# Mutating a helical minibinder against HrpB7

A histidine sits on a helix of HrpB7, a type III secretion protein from Burkholderia, with nonpolar side chains to one side and asparagines to the other. An 80-residue minibinder was modelled across this site, meeting it with its second and third helices.

Target sequence: MAPALLIRALKRSIERGQRYDGQLRQQLATQRDEYATRAAHCDAQRERLENERNTLDRYIRKIDALTRGGQAFHPELFNDYHTYVNILTERVDMQCEEFQRLEALLSEAAETITQTLREIARNTGRIDRCRDRLQTIERALEMASNDALDEEAEELSVARSLRRKALR

Starting binder sequence: NRAADELRRLVKSAASKSESGLVSLYRLANKAFVSFVRSSLRASRSGKKSSKEEPKKLRRAFTSLLNYLYELISEAERRR

Folding the sequences together gives this model.
């Protein structure tokens, strides 16, 4: 392949790689925004779950207080608290499931970021290899050009020397 | 497990009690239920994944026991 065509092909490959790098970094920015959104959803759900757990704990303490000896027996109050504790327990279970679902979505978002970072690294390696090849070819052409110029200067120097001898 | 054993013992005892005995069993059953829910809540907060089916079945069994004892106490009170 002629050196000029190879240089053009390498430069075009580098340019394509640089455009792809830009696309990947834009993709990464979007993925980081999505990760942040999902992390906020996880944090909000964690807070809701803990608040519900605290409410359940409060009502368990109310039942516990009613079970102590020496207090008047309040069957209607026991029944009300017990009913609500069962409702709260179901809510805690549901909110645990939702939290686990949100954690899985956050983990998925983290994985997409990891994969994009790996592709950026692979693409950077490809670009660097093209740059190294291009640099090698350009140095070789520069050395060949310098050798030709040095040879021409030597020929002119010899011609000048022959002229001076001819003159004396 | 400890909660299931307590439930079995309480069920066996309920069938033979007077009104005052039924109230004592109801209080004891509630203490067992409180202990069970506290333990479940502690496990939930630790973040360990566990089967939801066994605790749900046991919670239903406690509720059935407590409802049964409540009905027996209510019936005994009506007879006075």
């Amino acid at each position: 392949m002629a050196p000029a065509l190879l240089i053009r092909a390498l430069k075009r490959s580098i340019e394509r790689g640089q455009r792809y790098d830009g696309q990947l970094r834009q993709q990464l920015a979007t993925q980081r925004d999505e990760y942040a959104t999902r992390a906020a959803h996880c944090d909000a759900q964690r807070e809701r779950l803990e608040n519900e757990r605290n409410t359940l704990d409060r009502y368990i303490r109310k039942i516990d207080a009613l079970t102590r000896g020496g207090q008047a027996f309040h069957p209607e109050l026991f029944n009300d608290y017990h009913t609500y504790v069962n409702i709260l327990t179901e809510r805690v279970d549901m909110q645990c499931e939702e939290f686990q679902r949100l954690e899985a979505l956050l983990s998925e978002a983290a994985e997409t970021i990891t994969q994009t970072l790996r592709e950026i690294a692979r693409n950077t390696g490809r670009i660097d290899r093209c740059r190294d090849r291009l640099q090698t070819i350009e140095r070789a052409l520069e050395m060949a050009s310098n050798d030709a110029l040095d040879e021409e200067a030597e020929e002119l120097s010899v011609a000048r020397s022959l002229r001076r001898k001819a003159l004396r | 497990n400890r909660a299931a054993d307590e439930l079995r013992r309480l069920v066996k005892s309920a069938a033979s009690k007077s009104e005052s005995g039924l109230v004592s069993l109801y209080r004891l059953a509630n203490k067992a239920f409180v202990s069970f829910v506290r333990s479940s809540l502690r496990a939930s907060r630790s973040g360990k994944k566990s089967s939801k089916e066994e605790p749900k079945k046991l919670r239903r069994a406690f509720t059935s026991l407590l409802n049964y004892l409540y009905e027996l106490i209510s019936e005994a009170e009506r007879r006075r």

Every structure and every effect on binding described here was computed, and none was measured. Each mutant was made from the incumbent, the best design up to that point, and compared with it.

## 1. F33Y

F33Y, in binder helix 2, left predicted binding about the same and was not kept. Tyrosine lay against target H82 and V85 just as phenylalanine had. Its hydroxyl found no hydrogen-bond partner, which suggested that the shared ring was the useful part.

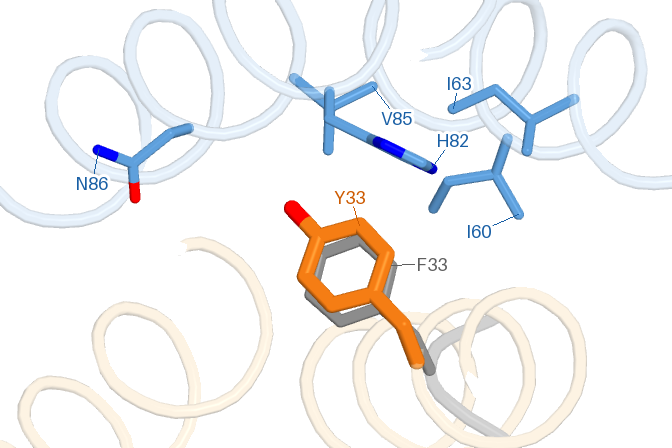
F33Y, with the old side chain in gray, the new one in orange, and target residues including H82 and V85 in blue. In every panel, a dashed line is a polar contact in that particular model; the text follows the consensus of the predictions, so the two can differ.

## 2. K31L

The calculation was indifferent to K31L, in helix 2, and the starting design remained the incumbent. Lysine had rested on target T67, while leucine reached both T67 and R68. Elsewhere, binder R27 and N30 gained hydrogen bonds, but binder R59 lost its salt bridge to target D93, so gains and losses may have cancelled.

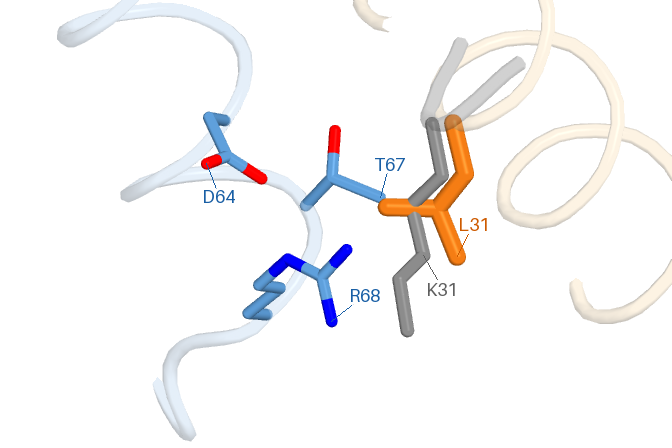
K31L beside target D64, T67 and R68.

## 3. R38E

R38E reversed a charge on helix 2 and was neither favored nor disfavored, so arginine stayed. Glutamate preserved the packing against target I60 but gave up the salt bridge to target D64. That ion pair apparently contributed little, as often happens where water competes for the charges.

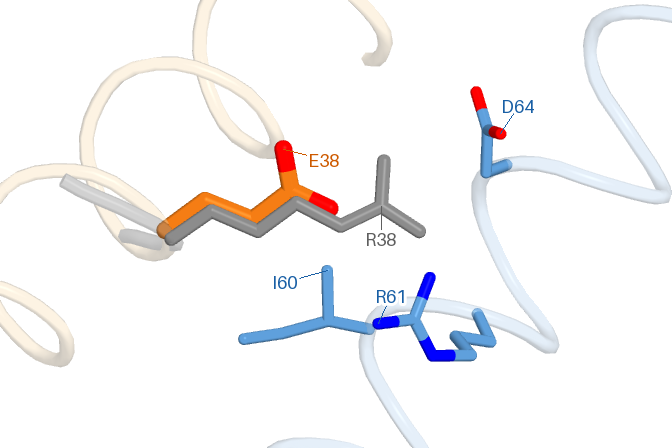
R38E with target I60, R61 and D64.

## 4. K31N

By the model, the K31N mutant was about as likely to bind as the incumbent, and it was set aside. The shorter asparagine only grazed target T67, while neighboring contacts came and went. Close packing from this position seemed dispensable.

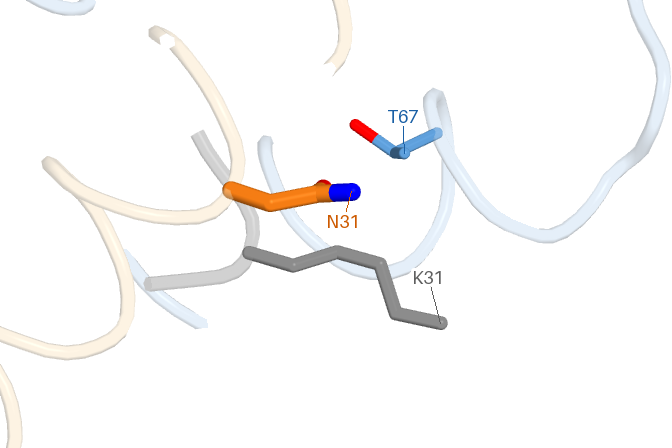
K31N next to target T67.

## 5. S44N

The S44N mutant, altered in helix 2, was predicted to bind more tightly and became the incumbent. Serine had hydrogen-bonded to target R53 through both backbone and side chain, and asparagine did the same. The contacts therefore did not explain the gain, although the longer amide may have met the arginine at a better distance or angle.

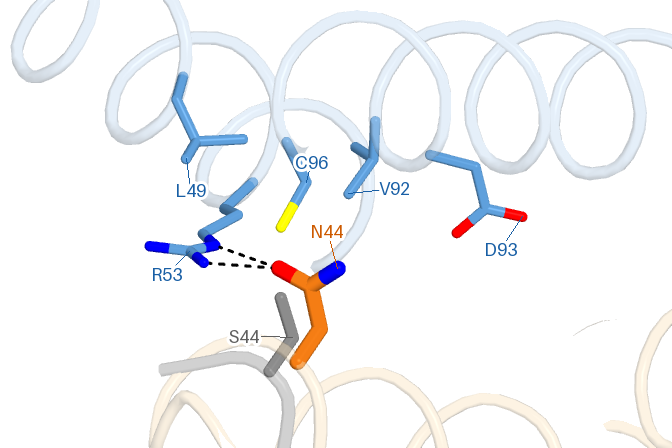
S44N among target R53, V92, D93 and C96.

## 6. N44L

N44L was strongly disfavored by the calculation, and asparagine was retained. Both hydrogen bonds to target R53 disappeared, leaving leucine in glancing contact with target R53, V92, D93 and C96. Binder V34 and L41 also lost some packing. Since leucine resembles asparagine in size, the missing polar group was the likely cause.

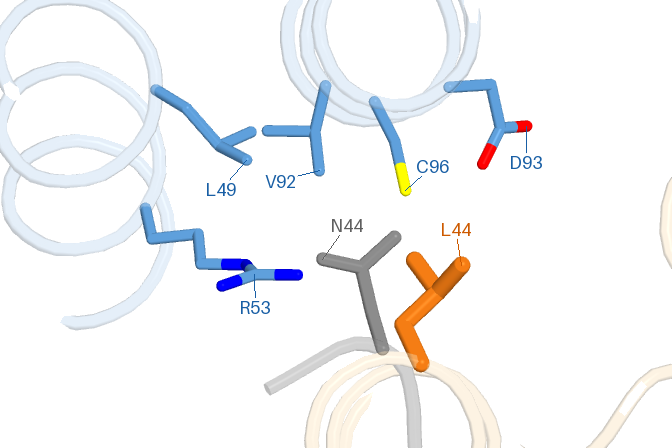
N44L among target R53, V92, D93 and C96.

## 7. F33L

With F33L the design was predicted to bind more weakly, and the mutation was dropped. In the incumbent, phenylalanine spanned target I63, H82 and V85, whereas leucine reached only H82. Binder N30 and L66 lost packing too. The smaller, branched side chain seemed unable to cover this patch as a flat ring could.

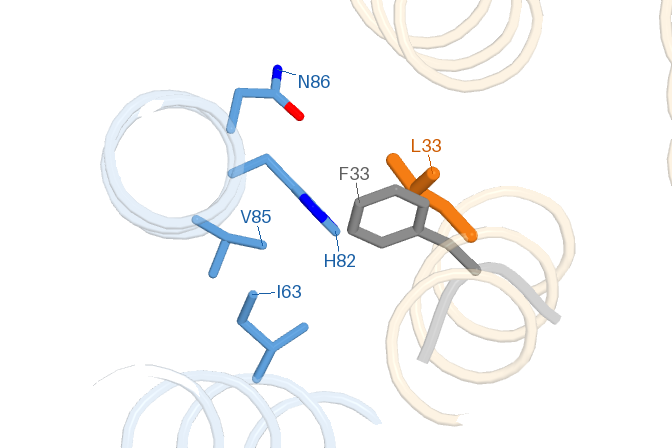
F33L facing target I63, H82, V85 and N86.

## 8. K31R

K31R made no appreciable difference to predicted binding and was not carried forward. Lysine only brushed target T67 in this incumbent, and arginine settled more fully against it. With leucine and asparagine also neutral here, neither charge nor length appeared to matter much.

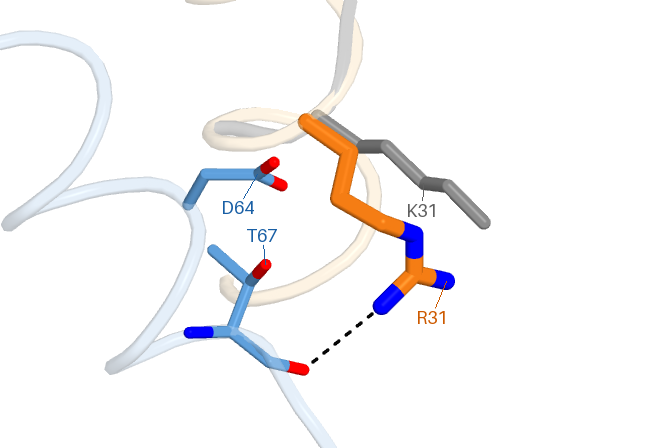
K31R near target D64 and T67.

## 9. I73M

I73M, in helix 3, made the design less likely to bind, by the model, so isoleucine stayed. Both side chains lay against target F73, but helix 2 suffered: binder R27 lost its hydrogen bond to the backbone of target Q71, and binder N30 and V34 parted from target I63 and I60, respectively. Flexible methionine may have braced the helices less well than β-branched isoleucine.

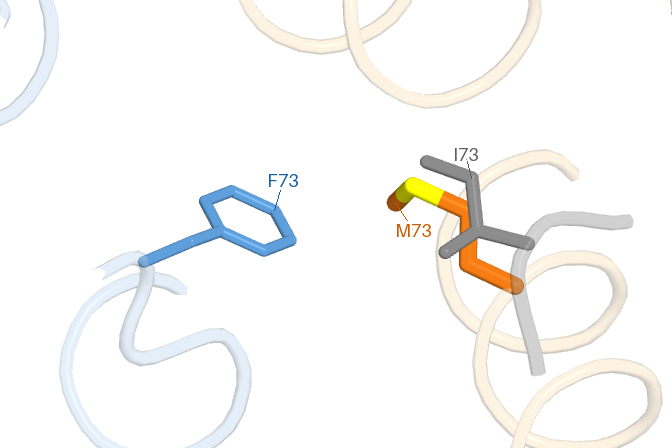
Binder mutation I73M beside target F73.

## 10. R27S

The R27S mutant, shortened at a helix 2 position, came out level with the incumbent in the calculation and did not replace it. Arginine had hydrogen-bonded to the target backbone at L66 and Q71, while serine made no lasting contact. Binder V23, N30 and V34 also shed packing. The contacts did not explain why these losses were tolerated, and their overlap with those of I73M weakened the explanation offered there.

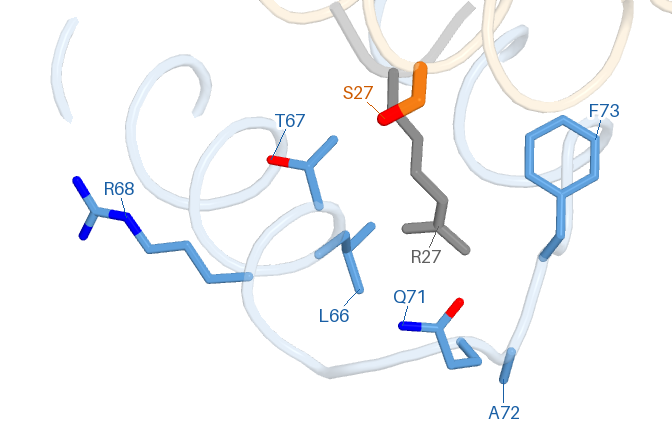
R27S with target residues including L66, T67, Q71 and F73.

## 11. T63N

Predicted binding was essentially unchanged by T63N, in helix 3, and threonine was kept. Either side chain hydrogen-bonded to target N86, so one small polar group could apparently stand in for another. New packing between binder Y70 and target N79 brought no evident benefit.

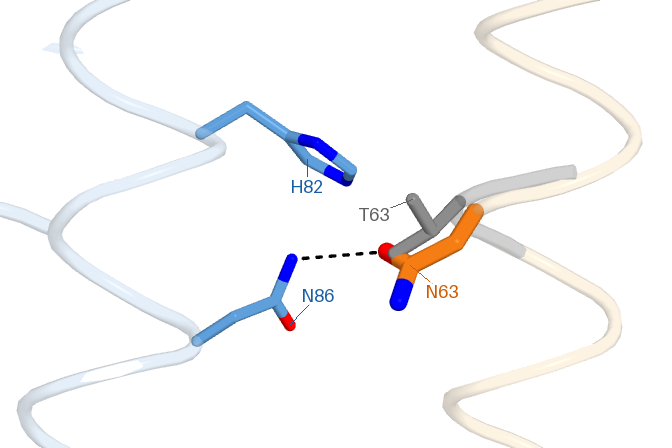
T63N alongside target H82 and N86.

## 12. F33H

The F33H mutant was predicted to bind far more weakly and was discarded. Histidine stayed against target H82 and formed hydrogen bonds to H82 and N86, but it abandoned target I63 and V85. Binder N30 and V34 lost packing as well. The new bonds probably could not repay the lost nonpolar contact and the cost of stripping water from a polar ring.

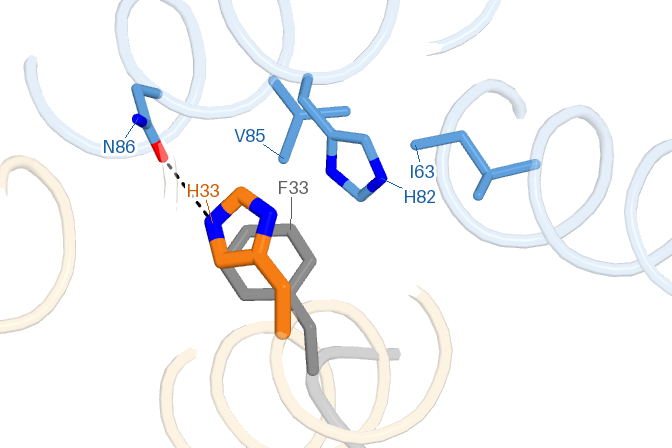
F33H facing target I63, H82, V85 and N86.

## 13. L66A

The calculation showed no preference between L66A, in binder helix 3, and the incumbent, which stood. Alanine kept only a trace of leucine's contact with target H82. Meanwhile binder Y26 engaged target P75, and binder T63 hydrogen-bonded to H82, perhaps compensating for the missing bulk.

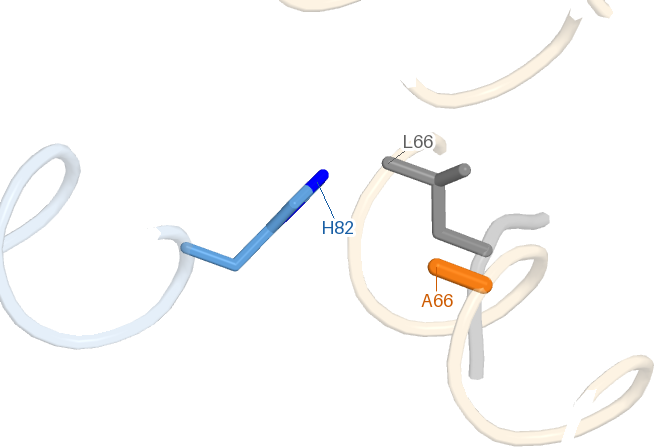
Binder mutation L66A next to target H82.

## 14. N30A

N30A, in helix 2, was favored by the calculation and joined S44N in the incumbent. Asparagine had pressed against target I63, T67 and F78 and hydrogen-bonded to H82, whereas alanine touched only F78. Binder V23 and Y26 now rested on target P75, and Y26 hydrogen-bonded to target N79, although some contacts of binder V23, R27 and V34 lapsed. Removing an amide from largely nonpolar surroundings may have eased desolvation and let the helix settle differently.

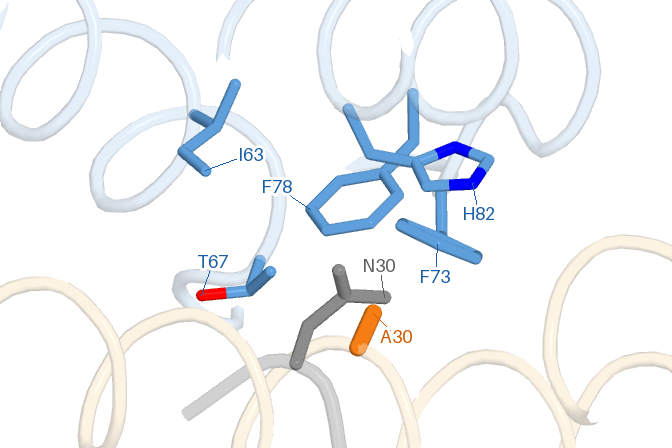
N30A among target I63, T67, F73, F78 and H82.

## 15. F33Y

F33Y, now made in the S44N+N30A background, left the design about equally likely to bind, by the model, and was not adopted. Tyrosine preserved the packing on target I63, H82 and V85, added F78, and hydrogen-bonded to the H82 backbone. Target N86, however, lost both its contact with the ring and its hydrogen bond to binder T63, a seemingly even exchange.

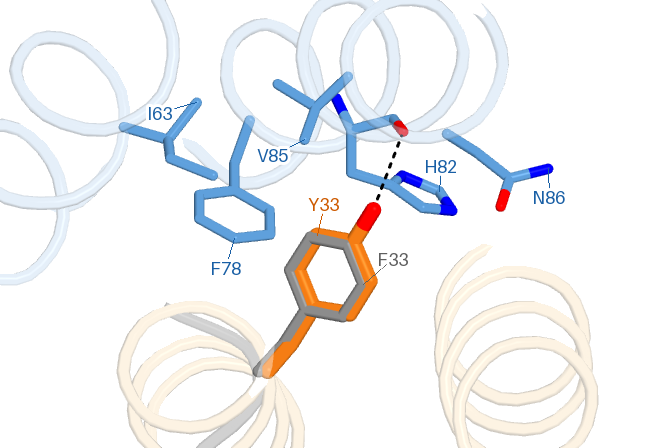
F33Y with target I63, F78, H82, V85 and N86.

## What HrpB7 wants from a binder

The best design overall was S44N+N30A. The calculation favored it strongly over the start, and its interface was predicted with confidence.

Final binder sequence: NRAADELRRLVKSAASKSESGLVSLYRLAAKAFVSFVRSSLRANRSGKKSSKEEPKKLRRAFTSLLNYLYELISEAERRR

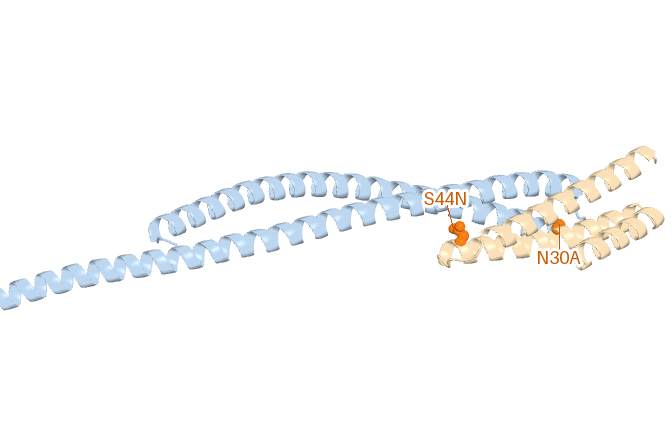
The final complex, with the target in pale blue, the binder in pale orange, and the side chains changed by S44N+N30A as orange spheres.

The predictions favored a phenylalanine or tyrosine at binder position 33, covering target I63, H82 and V85, and a hydrogen-bonding side chain at 44, preferably asparagine, for target R53. They also preferred small, nonpolar alanine at 30 against target F78, and isoleucine at 73, although the latter was no longer a direct contact in the final model.

Around these positions, binder Y26, V34, V37, L41 and Y70 supplied packing, and binder R45, K56 and R59 paired with target carboxylates, but none of them was tested by mutation. Binder positions 27, 31, 38, 63 and 66 tolerated the substitutions tried without gaining from them.

By the model, the changes to avoid were leucine at 44 and histidine at 33 above all, followed by leucine at 33 and methionine at 73. Matching each side chain's polarity and shape to its patch of the target appeared to matter more than accumulating contacts.